# Antibody variants against bacterial KorA protein

KorA sequence: MKMIEQNSVDIAFSQKAAREITVVMRSKREWYFTFIADDPVTGKPNKYTLLTQRGKLRTWADPKYLFKFLHERGVIYGNFKLNQDEKHETNKYSSNSSP

Starting antibody Fv, with VH and VL each numbered sequentially: VH: QVQLVQSGAEVKKPGASVKVSCKAFGYIFTAYSIHWVRQAPGQGLEWVGWITTDDGSTRYAQKFQGRVTMTRDTSISTAYMELSRLRSDDTAVYYCARSIIIYFPFFDSWGQGTMVTVSS VL: DIQMTQSPSSVSASVGDRVTIACQASQYIRSALNWYQQRPGKAPQLLIMKASTLQSGVPSRFSGSGSGTDFTLTINSLQPEDFATYYCQQAYSVPYTFGGGTKLEIK

Co-folded model of the target and the binder:
Amino acid sequence: MKMIEQNSVDIAFSQKAAREITVVMRSKREWYFTFIADDPVTGKPNKYTLLTQRGKLRTWADPKYLFKFLHERGVIYGNFKLNQDEKHETNKYSSNSSP
Amino acid sequence: QVQLVQSGAEVKKPGASVKVSCKAFGYIFTAYSIHWVRQAPGQGLEWVGWITTDDGSTRYAQKFQGRVTMTRDTSISTAYMELSRLRSDDTAVYYCARSIIIYFPFFDSWGQGTMVTVSS
Amino acid sequence: DIQMTQSPSSVSASVGDRVTIACQASQYIRSALNWYQQRPGKAPQLLIMKASTLQSGVPSRFSGSGSGTDFTLTINSLQPEDFATYYCQQAYSVPYTFGGGTKLEIK
Repeated sequence: MKMIEQNSVDIAFSQKAAREITVVMRSKREWYFTFIADDPVTGKPNKYTLLTQRGKLRTWADPKYLFKFLHERGVIYGNFKLNQDEKHETNKYSSNSSP
Repeated sequence: QVQLVQSGAEVKKPGASVKVSCKAFGYIFTAYSIHWVRQAPGQGLEWVGWITTDDGSTRYAQKFQGRVTMTRDTSISTAYMELSRLRSDDTAVYYCARSIIIYFPFFDSWGQGTMVTVSS
Repeated sequence: DIQMTQSPSSVSASVGDRVTIACQASQYIRSALNWYQQRPGKAPQLLIMKASTLQSGVPSRFSGSGSGTDFTLTINSLQPEDFATYYCQQAYSVPYTFGGGTKLEIK
């Protein structure tokens, strides 16, 4: 998953290069989005998400503002992942033995 | 302010190598790619290659394959282009430019250029 | 490799004129075409991306059009600071080749 700045997100959405837009609930107060677009060199799909100006994953505490952000950029449909943590679920048995 | 600052002019003899640096300011270095473009005196622009700064992946134009190496140091936000076995027709201004890493590239910020002169 | 043919190679025009520069790709490139301005002794600067989208801060007298293989840069009401060389570039596939350039001389 590649992390990009808002200018790159805005260009991708305005040029309709983004697909499979997905809202992810990491926790009740921590929401973010991902999307798929083609790598300009390989032509293969990559998954992208938004960075803050400080180089960290951009998240929203209230998903209302995330949906507003996406709607303002022309998003009219998408996907949801409402599981809190895939690592938490996939590591149920192995993470119980981890330090 | 987005800015790319390149190393100074170089004078080299045929057969030598040159390494040009490109230091980035004002943006998240790993969120963009760096491309290298050269311009021989009185000539047009020629794409040399690119590096994806987050993982170091590279692509070179066929004519430079085997002679060019592009690297980066993310800790100091700096990209490098090394050109070996220099010939007189490698005399050019070498530019670095950044591009988004999504969709097709466009070069929205350029370094000031580095003159590389190859003479006997 | 995709070859980019630019015409004319040079043009001389007066302040206030309209100038049109053509760029043709050797194969279909959708709208993956960029335009750059290079003033003498300076690095190139992005004018237009994706055939028709102006870069921030570029004067509205610049416009781009075209898709597929045939593209045009238009400068309306030419200004003295527009004296430069203009390059098209395809961004569809590596290597990202440039046109040969169009030198614009202002009388």

All structures were generated by a model, and the effects on binding were predicted from them rather than measured.

## 1. VH I101F

In CDR-H3, VH I101 lay against KorA K2 and I4 and made a backbone hydrogen bond to KorA Y48. Checked in silico, the swap to phenylalanine looked like a downgrade from the starting design, which remained the baseline. The variant could not be placed reliably, but a rigid ring may have fitted these strand residues less well than isoleucine.

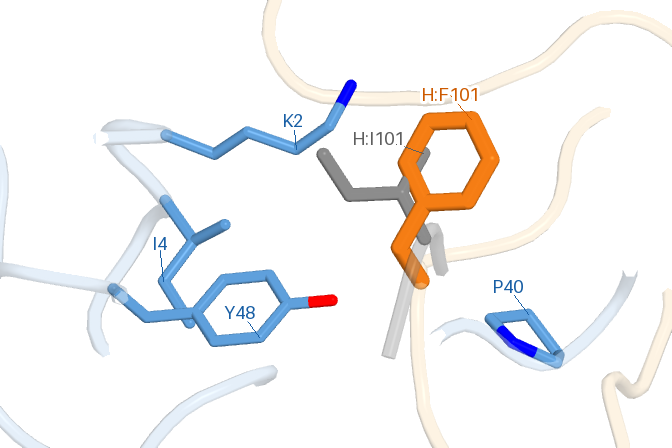
VH I101F is overlaid on the earlier pose, with the old side chain gray, the new one orange and KorA K2, I4, P40 and Y48 blue. The close-ups each come from a single predicted structure, whose polar contacts are dashed; only those that persist from model to model count as bonds in the text.

## 2. VH I102Y

Neighbouring VH I102 nestled among KorA I4, A12, F35 and Y48, a largely nonpolar patch formed by a helix and strands. For tyrosine here, the model expected binding to fall. The new contacts were uncertain; the longer, hydroxyl-tipped side chain perhaps lacked room.

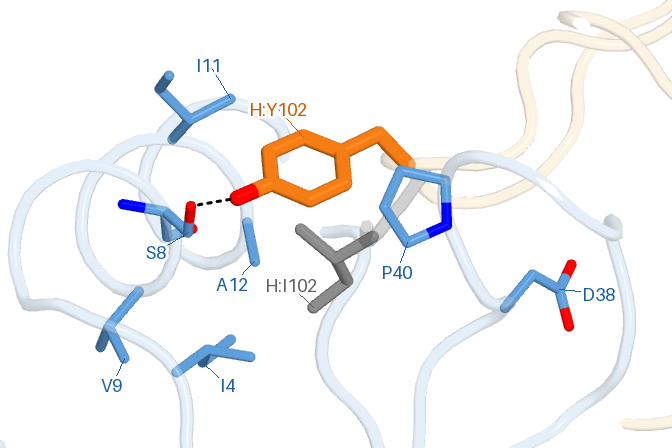
VH I102Y is shown with KorA I4, S8, I11 and A12.

## 3. VH F106Y

This swap added a hydroxyl to VH F106, a CDR-H3 residue resting on KorA I11. In the variant, the predicted interaction was weakened. No dependable arrangement emerged, though a polar group may have been costly beside this hydrophobic helix residue.

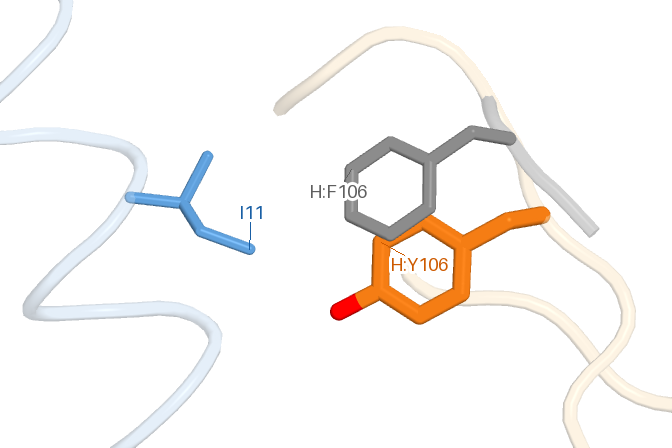
VH F106Y appears beside KorA I11.

## 4. VL Y92R

Arginine replaced VL Y92, which only grazed KorA P40 from CDR-L3. The swap raised predicted affinity, and the variant became the baseline.

The arginine made no lasting contact with KorA. Elsewhere, VH Y103 left KorA A17, settled against I11 and hydrogen-bonded to Q15, while VH F106 and VL K50 lost their packing on KorA I11 and Q15, respectively. The benefit may have been indirect, since these mixed changes did not clearly explain it.

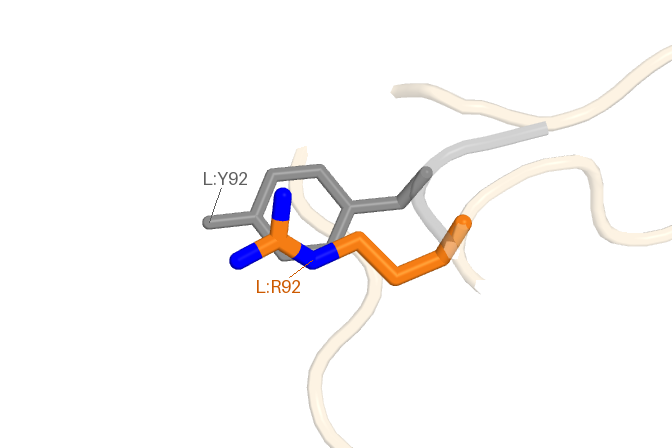
VL Y92R is shown with no KorA residue near enough to draw.

## 5. VH I101R

Arginine was next placed at VH I101, which had contacted KorA K2, I4 and Y48. In silico, this looked like a large downgrade. The binding geometry was unresolved, but trading a compact hydrophobic group for a positive charge near KorA K2 plausibly cost packing and added repulsion.

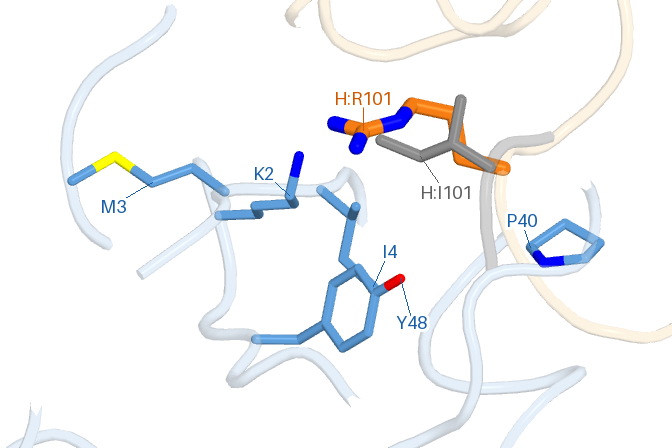
VH I101R is drawn with KorA K2, M3, I4 and Y48.

## 6. VH I102N

In the baseline, VH I102 touched KorA I4, S8, A12, F35, A37 and Y48. For asparagine, the model expected binding to fall sharply. It offered no trustworthy structure. Asparagine is close to isoleucine in size, so the likely problem was burying an amide among mostly nonpolar groups.

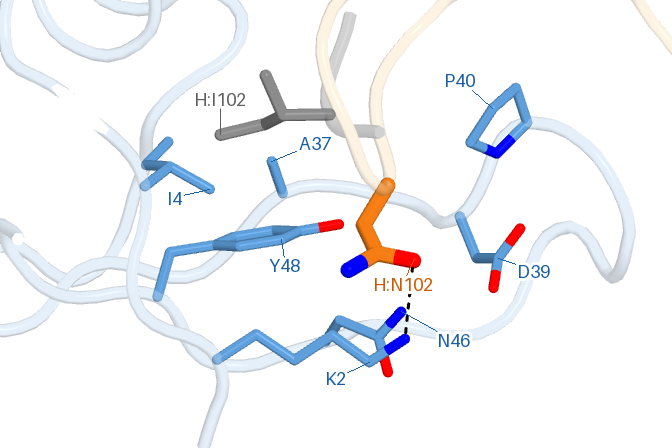
VH I102N appears with KorA I4, A37, D39 and Y48.

## 7. VH I102F

Phenylalanine kept VH position 102 hydrophobic, where isoleucine had met KorA I4, F35, Y48 and their neighbours. The modelled interaction was greatly weakened. Although the variant's placement was doubtful, the result suggested that this patch required a particular shape as well as nonpolar character.

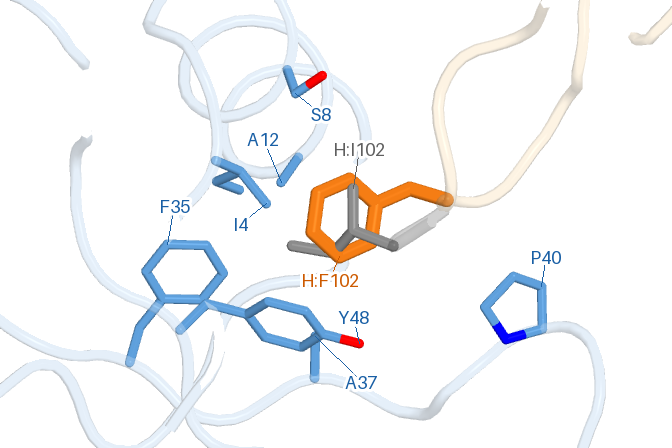
VH I102F is shown among KorA I4, A12, F35 and Y48.

## 8. VH I28L

In CDR-H1, VH I28 leaned on KorA E5, L51 and G55 and formed a backbone hydrogen bond to E5. Relative to the baseline, leucine lowered predicted affinity substantially. Its contacts could not be assigned with confidence. Leucine branches one carbon farther from the backbone than isoleucine, which may have spoiled a close fit.

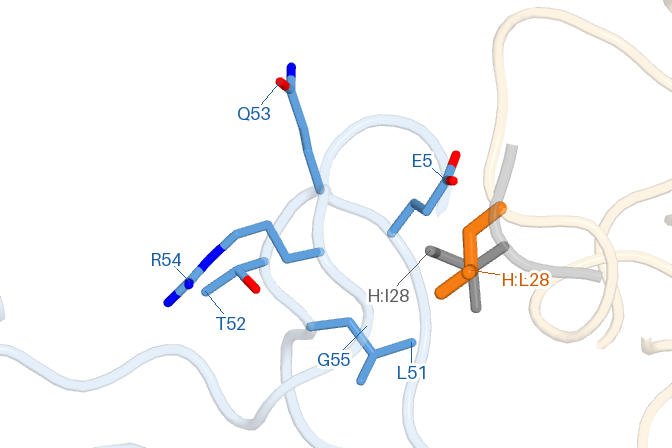
VH I28L is drawn with KorA E5, L51 and G55.

## 9. VH I102W

Tryptophan replaced VH I102, which sat between the KorA helix at S8 and A12 and strand residues including F35 and Y48. Checked computationally, the swap looked like a major downgrade. No convincing complex resulted. As with the other aromatic residues tried here, the side chain was probably too bulky.

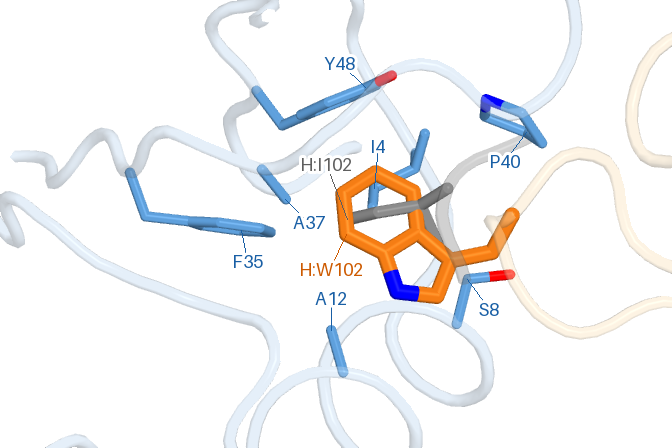
VH I102W appears among KorA S8, A12, F35 and Y48.

## 10. VH F104R

VH F104 in CDR-H3 merely brushed KorA P40. For arginine, the model expected binding to rise, and the swap joined VL Y92R in the baseline.

The arginine also only brushed P40, but new contacts appeared elsewhere. VH D55 formed a salt bridge with KorA K2, VH R59 met KorA V41, and VH I100 met KorA I11. The swap may therefore have helped CDR-H2 and CDR-H3 seat more closely.

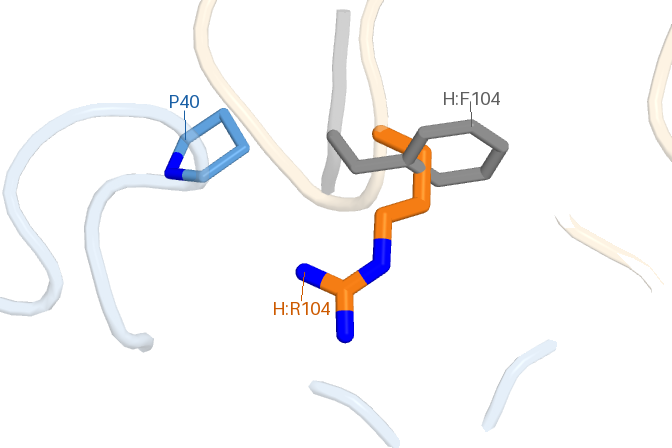
VH F104R is shown beside KorA P40.

## 11. VH I28T

Threonine replaced VH I28, which now rested on KorA L51 and G55. In this variant, the computed interaction was weakened. Threonine kept the L51 contact and made a backbone hydrogen bond to KorA E5, but lost G55. It branches like isoleucine, yet its shorter, more polar side chain probably covered this surface less well.

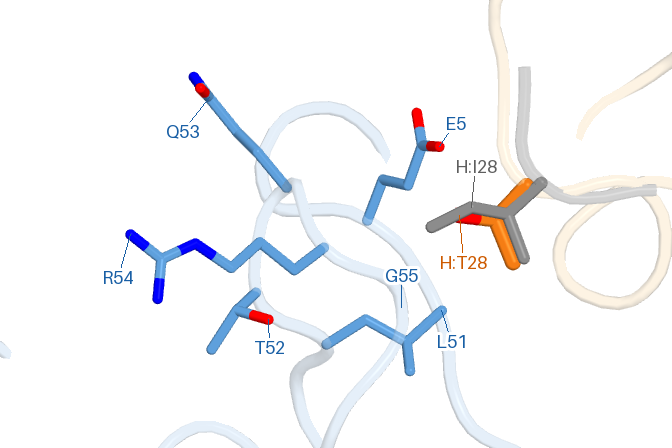
VH I28T appears with KorA E5, L51 and G55.

## 12. VH R104S

The small residue serine replaced VH R104, which had only a glancing contact with KorA P40. The swap lowered predicted affinity far below the baseline. Serine still skimmed P40, while VH Y103 lost its packing against KorA I11. This suggested that position 104 acted through the surrounding loop, although the contacts hardly explained so large a drop.

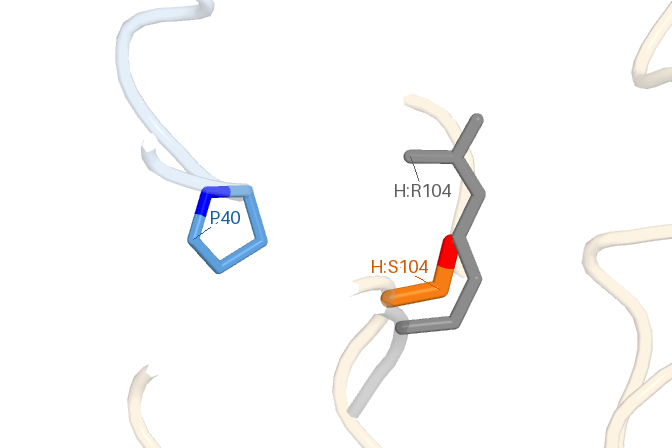
VH R104S is drawn beside KorA P40.

## 13. VH I28L

Leucine was tried again, now in the baseline carrying VH F104R, where VH I28 touched KorA L51 and G55. In silico, it looked like a severe downgrade.

Leucine retained only L51. VL M49 gained contact with KorA I11, but VH I101 lost its backbone hydrogen bond to KorA Y48. Both leucine and threonine had given up KorA G55, suggesting that isoleucine's shape helped it span the strand and loop.

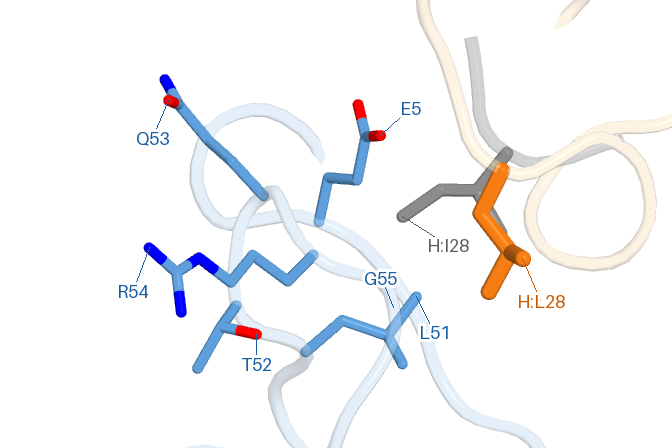
VH I28L is shown with KorA E5 and residues L51 to G55.

## 14. VH A31L

VH A31 in CDR-H1 lay just within reach of KorA M3, I4, E5 and L51. For leucine, the model expected binding to fall steeply. The variant had no well-defined binding mode. Alanine's light contacts may have marked a tight space with no room for a larger group.

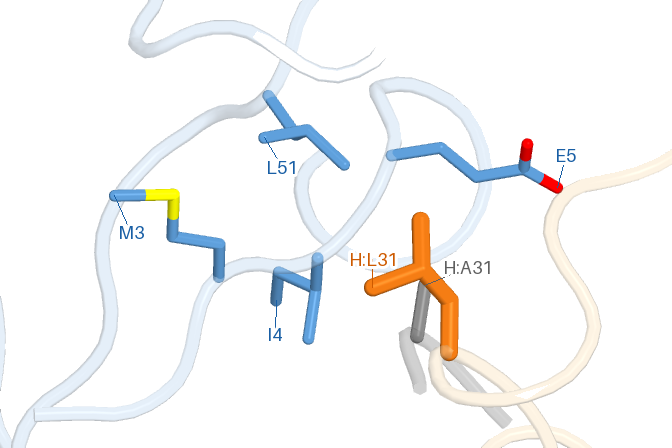
VH A31L appears among KorA M3, I4, E5 and L51.

## 15. VH R104N

Asparagine replaced VH R104 at its marginal contact with KorA P40. The predicted interaction was much weakened, and the resulting structure was too uncertain to interpret. Taken with serine and phenylalanine, the result suggested that arginine's charge or reach mattered, and that polarity alone was insufficient.

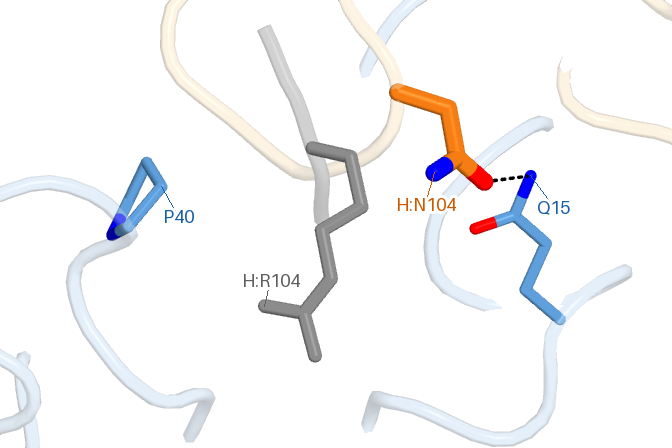
VH R104N is drawn with KorA Q15 and P40.

## 16. VL Y96F

In CDR-L3, VL Y96 lay against KorA V41 and hydrogen-bonded to the backbone of KorA P40. Swapping it for phenylalanine raised predicted affinity above the baseline, and the change was kept.

The ring stayed on V41, while the bond to P40 disappeared, as did the one from VH Y103 to KorA Q15. These losses did not explain the gain. Possibly the hydroxyl had cost more to remove from water than its hydrogen bond repaid.

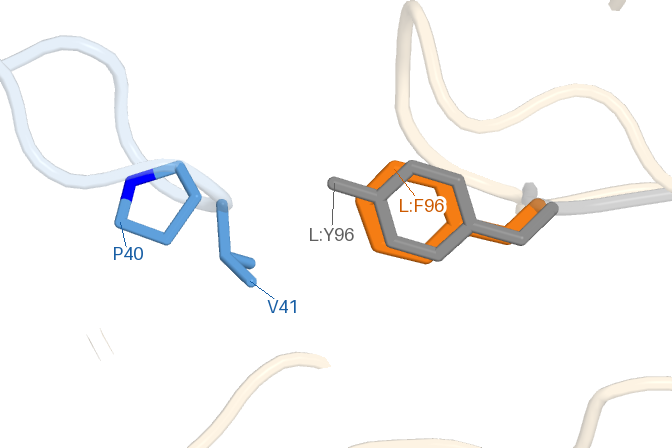
VL Y96F is shown with KorA P40 and V41.

## The resulting design and what KorA favored

The best design combined VL Y92R, VH F104R and VL Y96F, and its predicted binding was far better than that of the start.

Final sequences: VH: QVQLVQSGAEVKKPGASVKVSCKAFGYIFTAYSIHWVRQAPGQGLEWVGWITTDDGSTRYAQKFQGRVTMTRDTSISTAYMELSRLRSDDTAVYYCARSIIIYRPFFDSWGQGTMVTVSS VL: DIQMTQSPSSVSASVGDRVTIACQASQYIRSALNWYQQRPGKAPQLLIMKASTLQSGVPSRFSGSGSGTDFTLTINSLQPEDFATYYCQQARSVPFTFGGGTKLEIK

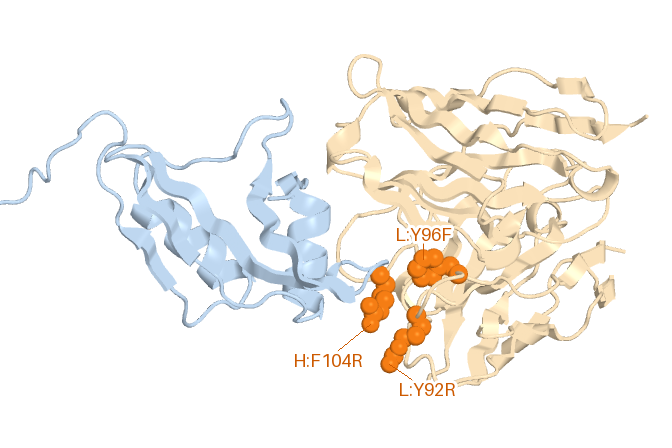
The final complex shows KorA in pale blue and the antibody in pale orange, with the side chains changed from the start as orange spheres.

The predictions favored a closely fitted hydrophobic core: VH I101 against KorA K2, I4 and Y48, VH I102 in the patch around KorA A12 and F35, and VH I28 across KorA E5, L51 and G55. Isoleucine outperformed every replacement tried at these positions.

Around that core, VH I100, Y103 and F106 covered KorA I11, while VH W50, VH R59, VL V94 and VL F96 gathered around KorA V41. Polar contacts came from VH Y32, hydrogen-bonded to KorA E5, and from VH T52, D54 and D55, which offered a hydroxyl and negative charges to KorA K2. Arginine was preferred at VH 104 and VL 92 despite little or no direct contact.

The predictions argued against aromatic or polar replacements at VH 101 and 102, leucine or threonine at VH 28, added bulk at VH 31, and short polar residues at VH 104. At VH 106 and VL 96, where rings met nonpolar KorA side chains, they favored phenylalanine over tyrosine.